Our target was an RNA recognition motif, also known as an RRM, RBD or RNP domain.

Its sequence was: MVKIFVGGLRPDVSELDLVMYISLYAQVNTIKVVRDKVTKRCKGYAFLEMASQAEAEKAVSMLNGETFSGQVLNIKISEEPAPAPKPYVKASKPYENRRPRS

The minibinder we started from was: SRGRARRLFRRAAAGARTVEDKRAVLLAFGADYLVRAGRRDEARRLAAVLERMSERELDRFIERLSEADTRERMVRIFSHVVRYLASQ

Here is the predicted structure of the unmutated complex.
């Protein structure tokens, strides 16, 4: 399994719609849309587990920079099973030691 | 060839006005295509999955399937929907 970060999501994103859209191009195993606990609105990103490295690369190559529900997707492969970095912290240290994980 | 599965699906879906008709079209195409792809377990679960979907979700499902230009892409969408809702 290979995790990817999917940013550029509207607050009202549907997990089902997102998985169907990505499924046009790549095989997804699981999806986790990050939501505010109280409002249940999406914080702008999701994490997906892809079936393989090849499927993760296909998702990035086919969908990164494409428009989904009126917003541009930002898709990156996660180096570890942890949240992806912020959009632009630019030149800052890697996040590996600070991300929530086992 | 490319587009034939999409054209057949779009034609059937165009006549589906009620929730029941939308489920029936989705079940007919989804069960057939999943079985052809060797995904019999997913095909068996599809009817129950469709019963759990709201009309808005069924409309979106139809719309996404109508964008798929090959049967393989349609199968992938059906399979992922079945697996996603089974995991909920």
């Amino acid at each position: 399994m290979v995790k990817i970060f999917v940013g550029g999501l509207r607050p009202d994103v549907s997990e089902l719609d997102l998985v169907m859209y990505i499924s046009l191009y790549a095989q997804v195993n699981t999806i986790k849309v990050v939501r505010d606990k109280v409002t249940k609105r999406c914080k702008g990103y999701a994490f997906l587990e892809m079936a393989s490295q090849a499927e993760a690369e296909k998702a990035v190559s086919m969908l990164n920079g494409e428009t989904f529900s009126g917003q541009v997707l930002n898709i990156k492969i996660s180096e570890e099973p942890a949240p992806a970095p912020k959009p632009y912290v630019k030149a800052s240290k890697p996040y590996e030691n600070r991300r929530p994980r086992s | 060839s490319r587009g034939r599965a999409r054209r057949l699906f779009r034609r059937a879906a165009a006549g589906a006005r009620t929730v029941e008709d939308k489920r029936a079209v989705l079940l007919a195409f989804g069960a057939d295509y999943l079985v052809r792809a060797g995904r019999r377990d997913e095909a068996r679960r599809l009817a129950a999955v469709l019963e759990r979907m709201s009309e808005r979700e069924l409309d979106r499902f139809i719309e996404r399937l109508s964008e798929a230009d090959t049967r393989e892409r349609m199968v992938r969408i059906f399979s992922h929907v079945v697996r996603y809702l089974a995991s909920q």

All structures and binding effects here were predicted rather than measured, and they could be mistaken.

The first mutant had lysine in place of the binder's Arg76, which hydrogen-bonded to the backbone of target Ser23 and Leu24 and lay against Ser23, Ala26 and Gln27. This edit was expected to weaken binding greatly, and no reliable bound structure emerged. Lysine kept the charge, so arginine's branched, hydrogen-bonding tip probably mattered. The starting design remained our reference, the best design so far.

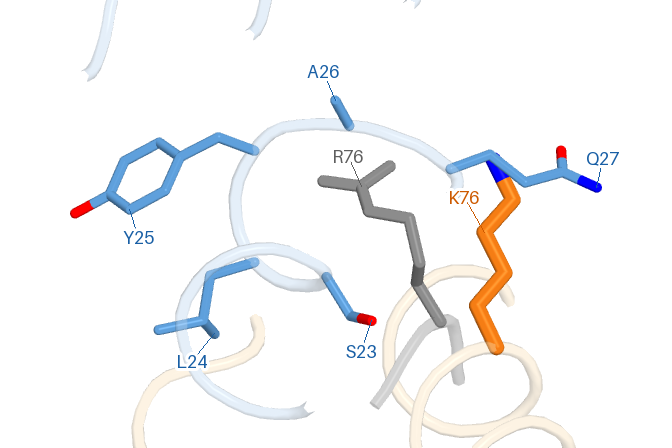
Lysine (orange) in place of Arg76 (gray), with target residues Ser23 through Gln27 (blue). The close-ups each come from a single predicted structure, whose polar contacts are dashed; the text counts only contacts that most of the models share.

Next came tyrosine in place of Ile77, which sat against target Met20, Ser23 and Leu24. With tyrosine there, the binder was predicted to fall far short of the reference. It could not be placed with confidence, perhaps because the ring needed too much room.

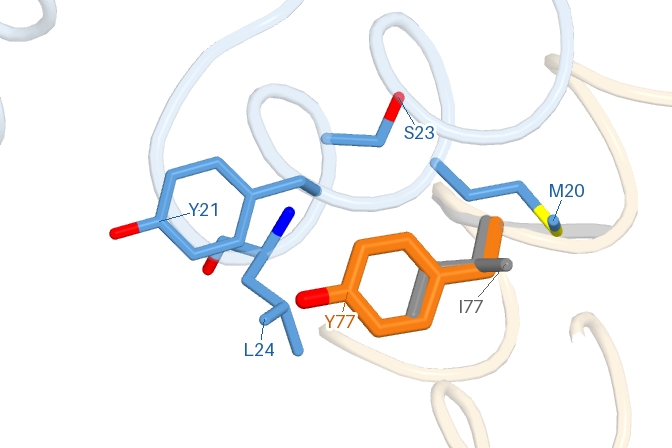
Tyrosine in place of Ile77, overlaid on the reference pose, with target Met20, Tyr21, Ser23 and Leu24.

Then we had aspartate in place of Glu67, whose one partner was target Leu24. Predicted affinity declined from the reference. Aspartate still reached Leu24, but the binder's Arg76 stopped resting on target Ser23 and Ala26, so the cost may have been indirect.

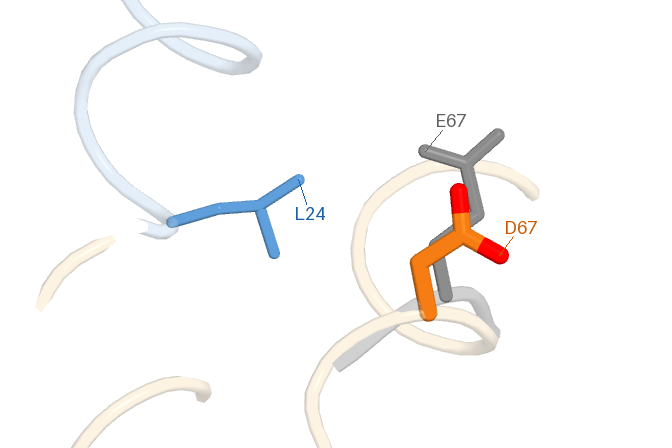
Aspartate in place of Glu67, beside target Leu24.

The next mutant put histidine in place of Arg76, the residue bonded to the target backbone at Ser23 and Leu24. The edit was expected to weaken binding. Histidine touched only target Gln27, and the binder's Arg73 also lost its backbone bond to Leu24. Binder Tyr84 gained a hydrogen bond to target Glu15, but the missing backbone bonds probably counted for more.

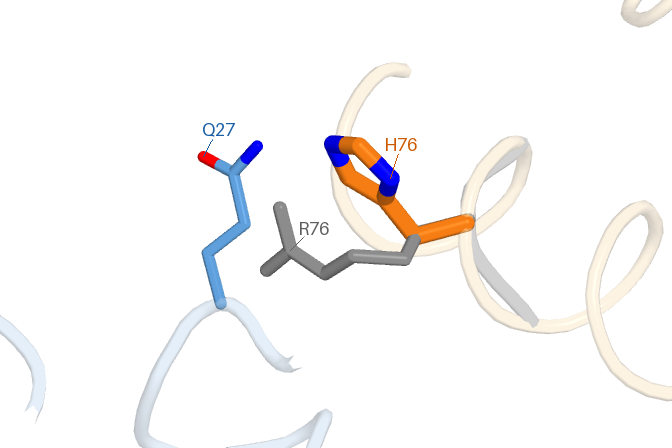
Histidine in place of Arg76, near target Gln27, with the reference overlaid on the new pose.

Back at the contact with target Leu24, we had tyrosine in place of Glu67. With this edit, the modelled binder appeared to underperform the reference. The ring also lay against Leu24, and the contacts offered no explanation.

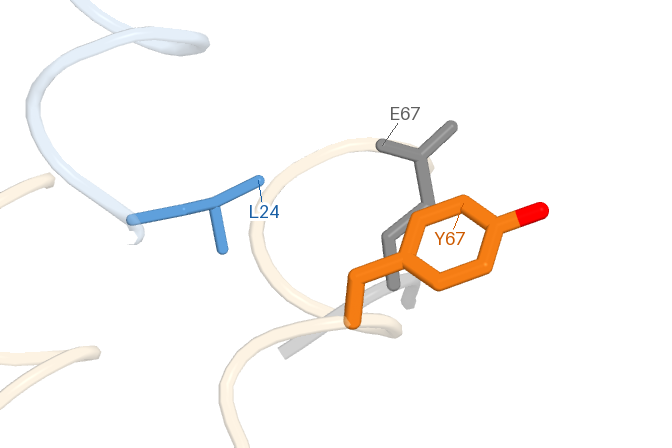
Tyrosine in place of Glu67, beside target Leu24.

Then came leucine in place of His80. The histidine touched target Val19, Ser23, Gln27 and Val28, with hydrogen bonds to Ser23 and the Val28 backbone. Predicted affinity improved, and this mutant became the reference. Yet leucine touched only Val19, and the binder's Arg60 lost its packing against target Asp17 and Met20. Perhaps the histidine ring had fitted awkwardly despite its many contacts.

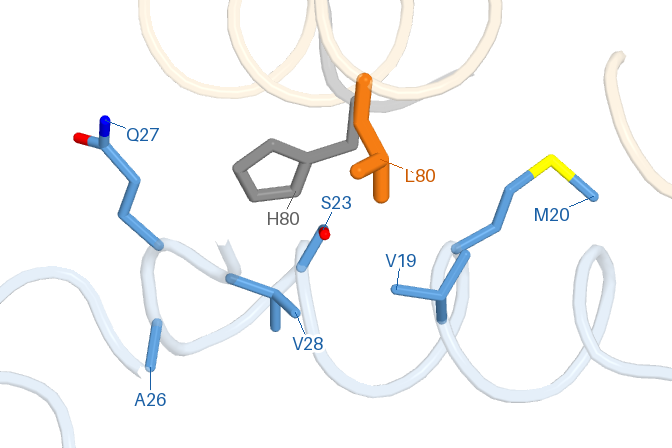
Leucine in place of His80, with target residues including Val19, Ser23, Gln27 and Val28.

With Leu80 carried forward, the next edit was methionine in place of Glu67, against target Leu24. It was expected to leave binding about as it was, and was not kept. Methionine preserved the contact, suggesting that a negative charge was dispensable here.

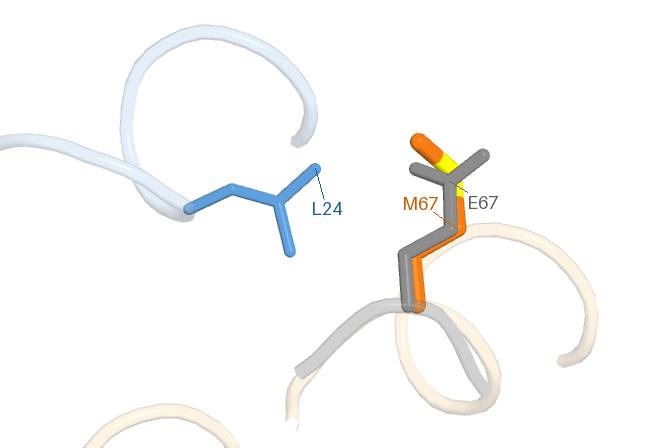
Methionine in place of Glu67, beside target Leu24.

Next was isoleucine in place of Arg76, which in this reference bonded to the backbone of target Ser23 and leaned on Ser23 and Gln27. With isoleucine, the binder was predicted to do far worse than the reference. Its position on the target was uncertain, plausibly because a hydrocarbon side chain could not supply that hydrogen bond.

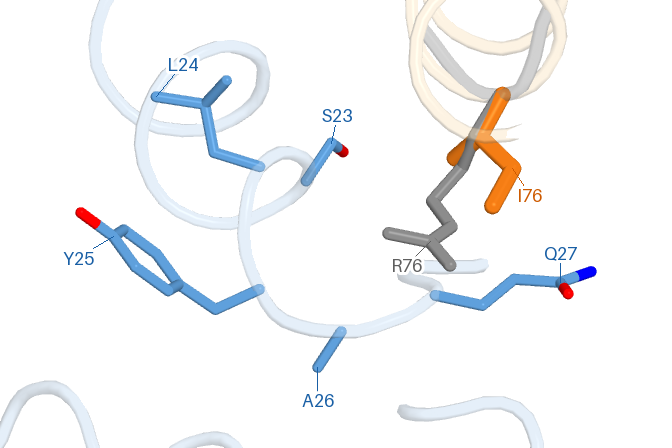
Isoleucine in place of Arg76, overlaid on the reference pose, with target Ser23 through Gln27.

We then had valine in place of Ile77, at the patch formed by target Met20, Ser23 and Leu24. Computed affinity rose, and Val77 joined Leu80 in the reference. Valine kept all those partners with one carbon fewer, and the binder's Leu80 now reached Ser23. Taken with the tyrosine result, this suggested a tight space where a smaller side chain let the helix settle.

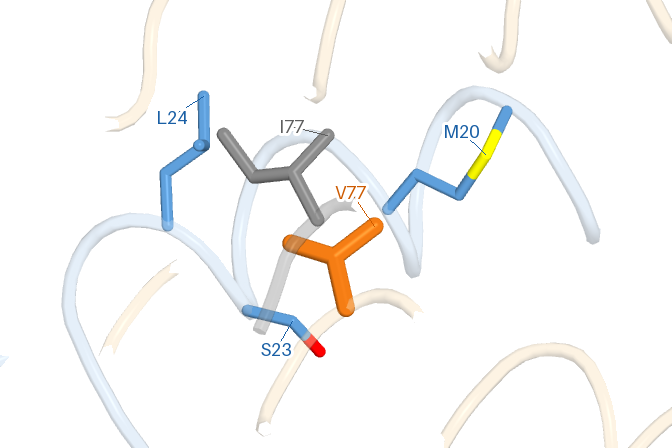
Valine in place of Ile77, with target Met20, Ser23 and Leu24.

The following mutant had arginine in place of Glu67, which still rested on target Leu24. This was expected to weaken binding sharply. Arginine only grazed Leu24. The thinner contact or reversed charge may have contributed in this design, but neither clearly explained so large a drop.

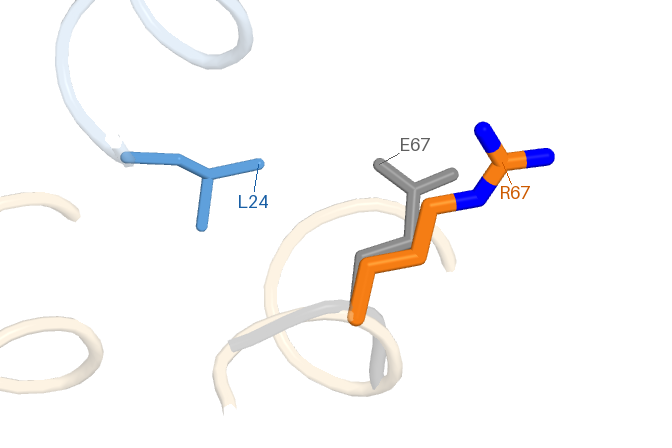
Arginine in place of Glu67, near target Leu24, with the reference overlaid on the new pose.

Then came tryptophan in place of Arg64, which formed a salt bridge with target Asp17 and lay along Met20 and Tyr21. With tryptophan, the binder was predicted to trail the reference by a wide margin. No dependable complex emerged. A rigid, neutral ring could not pair with Asp17 and may have crowded the site, though this mutant could not separate those effects.

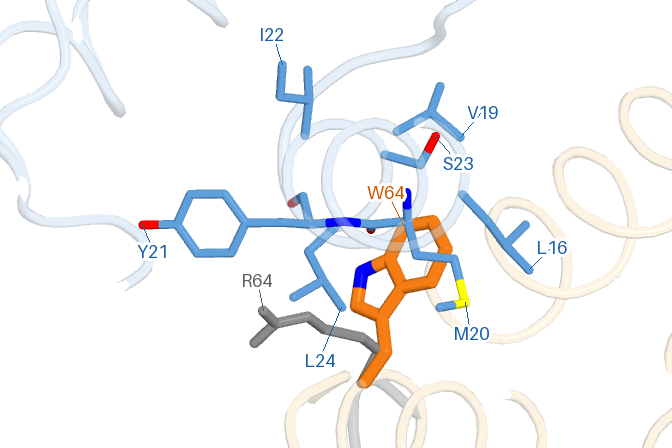
Tryptophan in place of Arg64, overlaid on the reference pose, with target residues including Met20, Tyr21 and Leu24.

Next we had asparagine in place of Leu80, which touched target Val19 and Ser23. Predicted affinity improved, so the reference now carried Val77 and Asn80. Asparagine sat against Ser23 and hydrogen-bonded to both it and target Gln27. Elsewhere, binder Arg60 regained target Met20 and binder Tyr84 reached Val19, while binder Arg83 lost its bond to the target's Val28 backbone. A compact amide seemed to suit this polar spot.

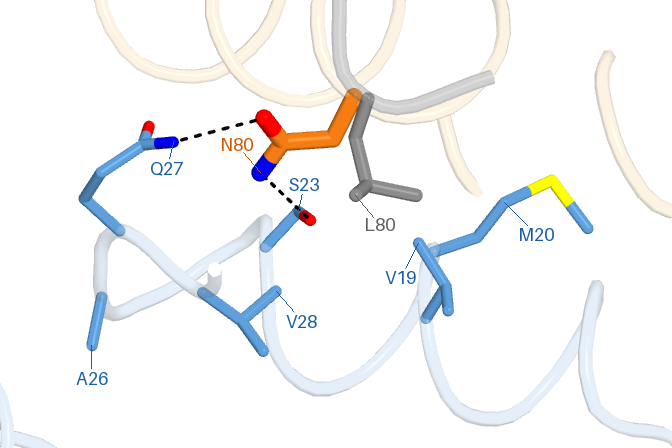
Asparagine in place of Leu80, with target residues including Val19, Ser23 and Gln27.

The next edit was glutamate in place of Arg60, which touched target Asp17 and Met20 and made a salt bridge with the aspartate. It was expected to leave binding roughly unchanged, and the reference stood. Glutamate kept both neighbours but brought its negative charge close to Asp17, and binder Arg64 lost its bridge too. The binder's Arg56 paired with Asp17 instead, which may have compensated.

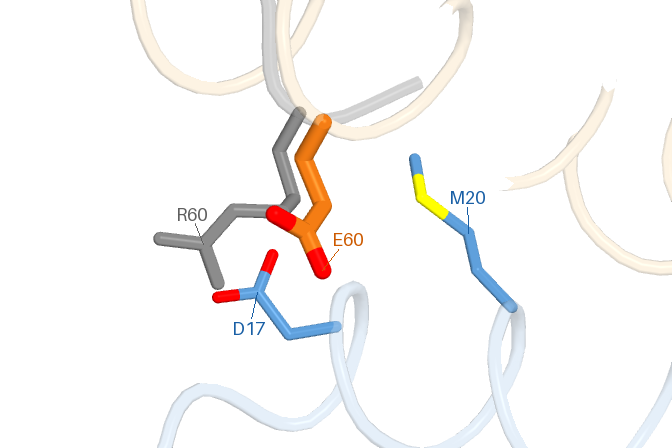
Glutamate in place of Arg60, with target Asp17 and Met20.

Isoleucine in place of Arg76 then came up on this newer reference, where the arginine bonded to the backbone of both target Ser23 and Leu24. With the edit, the modelled binder appeared far weaker than the reference. This time isoleucine could be seen against target Ser23 and Gln27, without hydrogen bonds. Packing alone was apparently not enough.

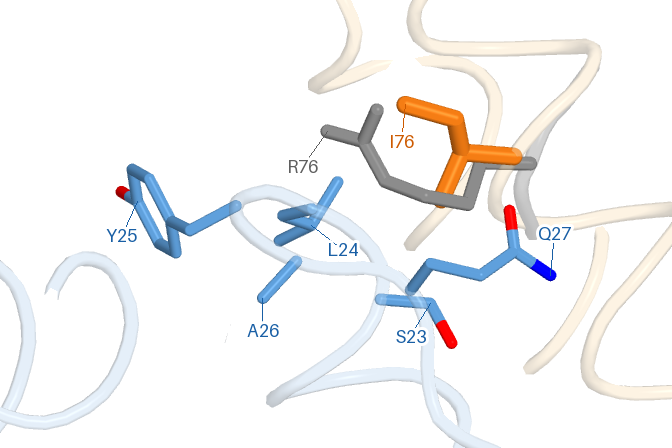
Isoleucine in place of Arg76, with target Ser23 through Gln27.

Then we had isoleucine in place of Val77, restoring the original residue where valine met target Met20, Ser23 and Leu24. Computed affinity fell below the reference. Isoleucine missed Met20, and the binder's Arg76 and Asn80 both lost their packing against Ser23, as though the extra carbon propped the helix away.

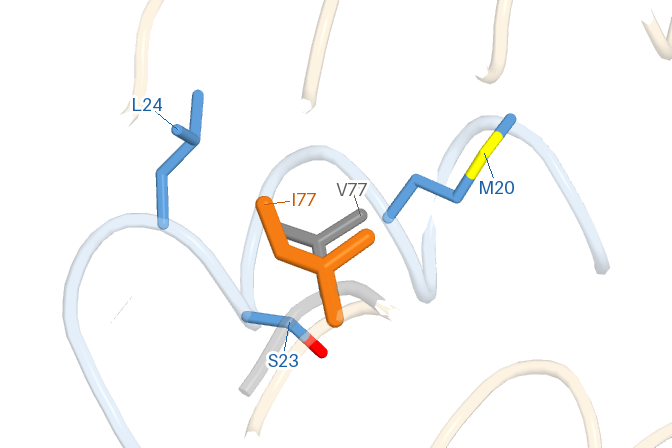
Isoleucine in place of Val77, with target Met20, Ser23 and Leu24.

Next was lysine in place of Arg60, the residue bridging to target Asp17 and touching Met20. This was expected to make little difference to binding, and arginine stayed. Lysine lay against both partners without the salt bridge, so that bridge probably contributed little.

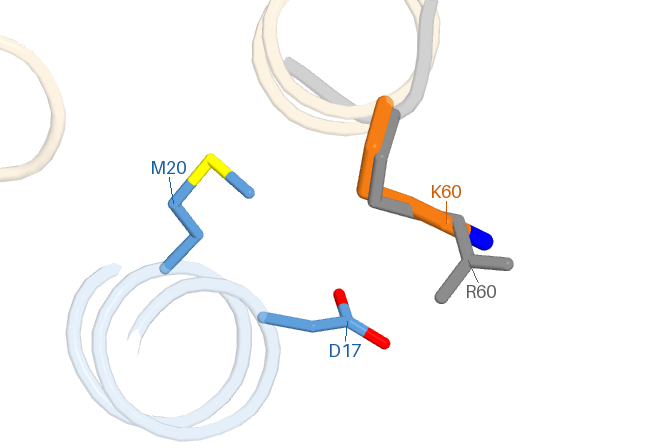
Lysine in place of Arg60, with target Asp17 and Met20.

Another mutant had glycine in place of Asn80, which hydrogen-bonded to target Ser23 and Gln27. With glycine, the binder was predicted to roughly match the reference, which kept its asparagine. Glycine only brushed target Val19, Ser23, Gln27 and Val28. Among other shifts, binder Arg39 gained a hydrogen bond to Gln27, and binder Arg64 lost its bridge to target Asp17. The earlier gains at position 80 may therefore have owed more to shedding bulk than to any particular bond.

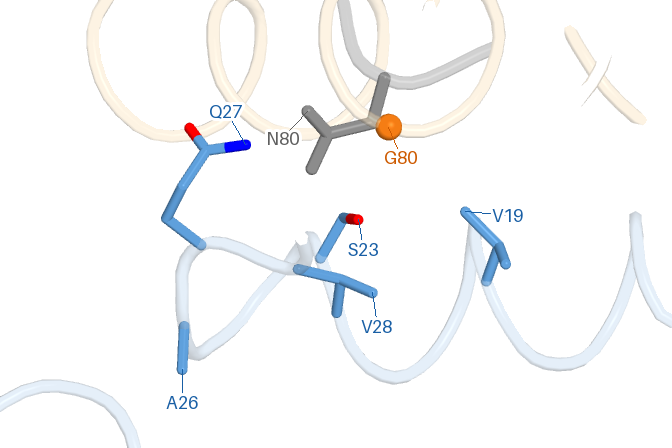
Glycine in place of Asn80, with target residues including Val19, Ser23, Gln27 and Val28.

Then arginine in place of Glu67, the neighbour of target Leu24, was tried with Asn80 present. Predicted affinity showed no real departure from the reference, and the edit was not kept. Arginine again scarcely reached Leu24, so that contact could not explain why the same edit had been so costly alongside Leu80.

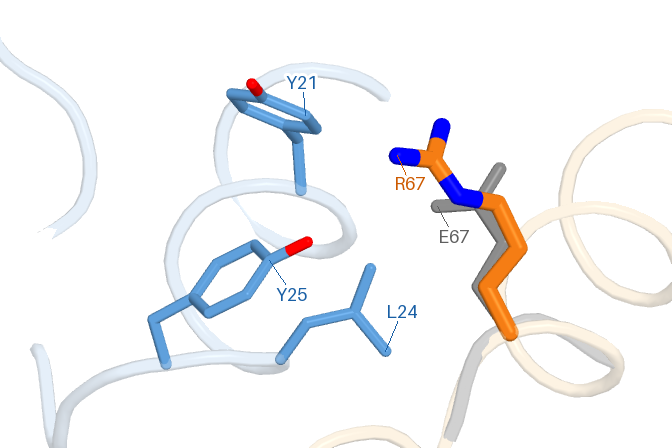
Arginine in place of Glu67, near target Tyr21, Leu24 and Tyr25, with the reference overlaid on the new pose.

That left us with a best design carrying valine in place of Ile77 and asparagine in place of His80. It was predicted to bind far better than the starting design, and its interface was modelled with confidence.

Its sequence was: SRGRARRLFRRAAAGARTVEDKRAVLLAFGADYLVRAGRRDEARRLAAVLERMSERELDRFIERLSEADTRERMVRVFSNVVRYLASQ

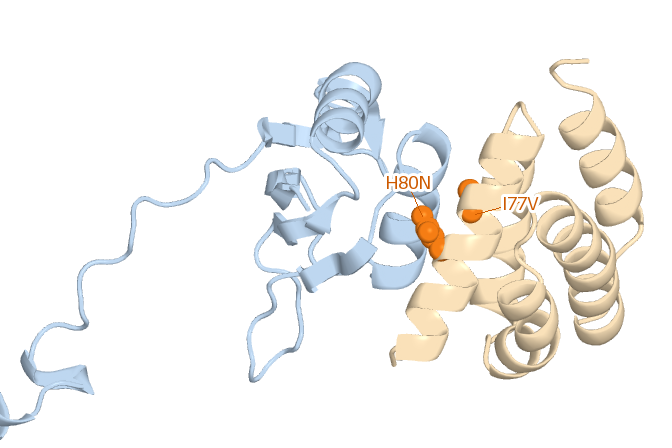
The whole final complex, with the target pale blue, the binder pale orange, and binder Val77 and Asn80 as orange spheres.

So what did this target want? The predictions favored two binder helices laid against the target helix bearing Leu16, Met20 and Leu24. The binder's Phe61 and Val81 covered Met20, its Glu57, Val81 and Tyr84 met Leu16, and its Arg73 held the Leu24 backbone, although none of these was tested by an edit.

Among the binder positions that were tested, the predictions favored arginine at 76, where it could hydrogen-bond to the target backbone, and a small hydrophobic residue, valine, at 77. At 80 they favored something compact, with asparagine and glycine about equal. At 64 they preferred arginine to tryptophan, perhaps for its shape, since other mutants lost its salt bridge at no apparent cost. Position 60 accepted either charge, and position 67 did about as well with methionine as with glutamate.

They argued against lysine, histidine or isoleucine at 76, large rings at 64 and 77, histidine at 80, and aspartate or tyrosine at 67. Arginine at 67 was a risk that depended on the rest of the binder. Above all, the predictions favored keeping Arg76's hold on the target backbone while leaving room around target Ser23.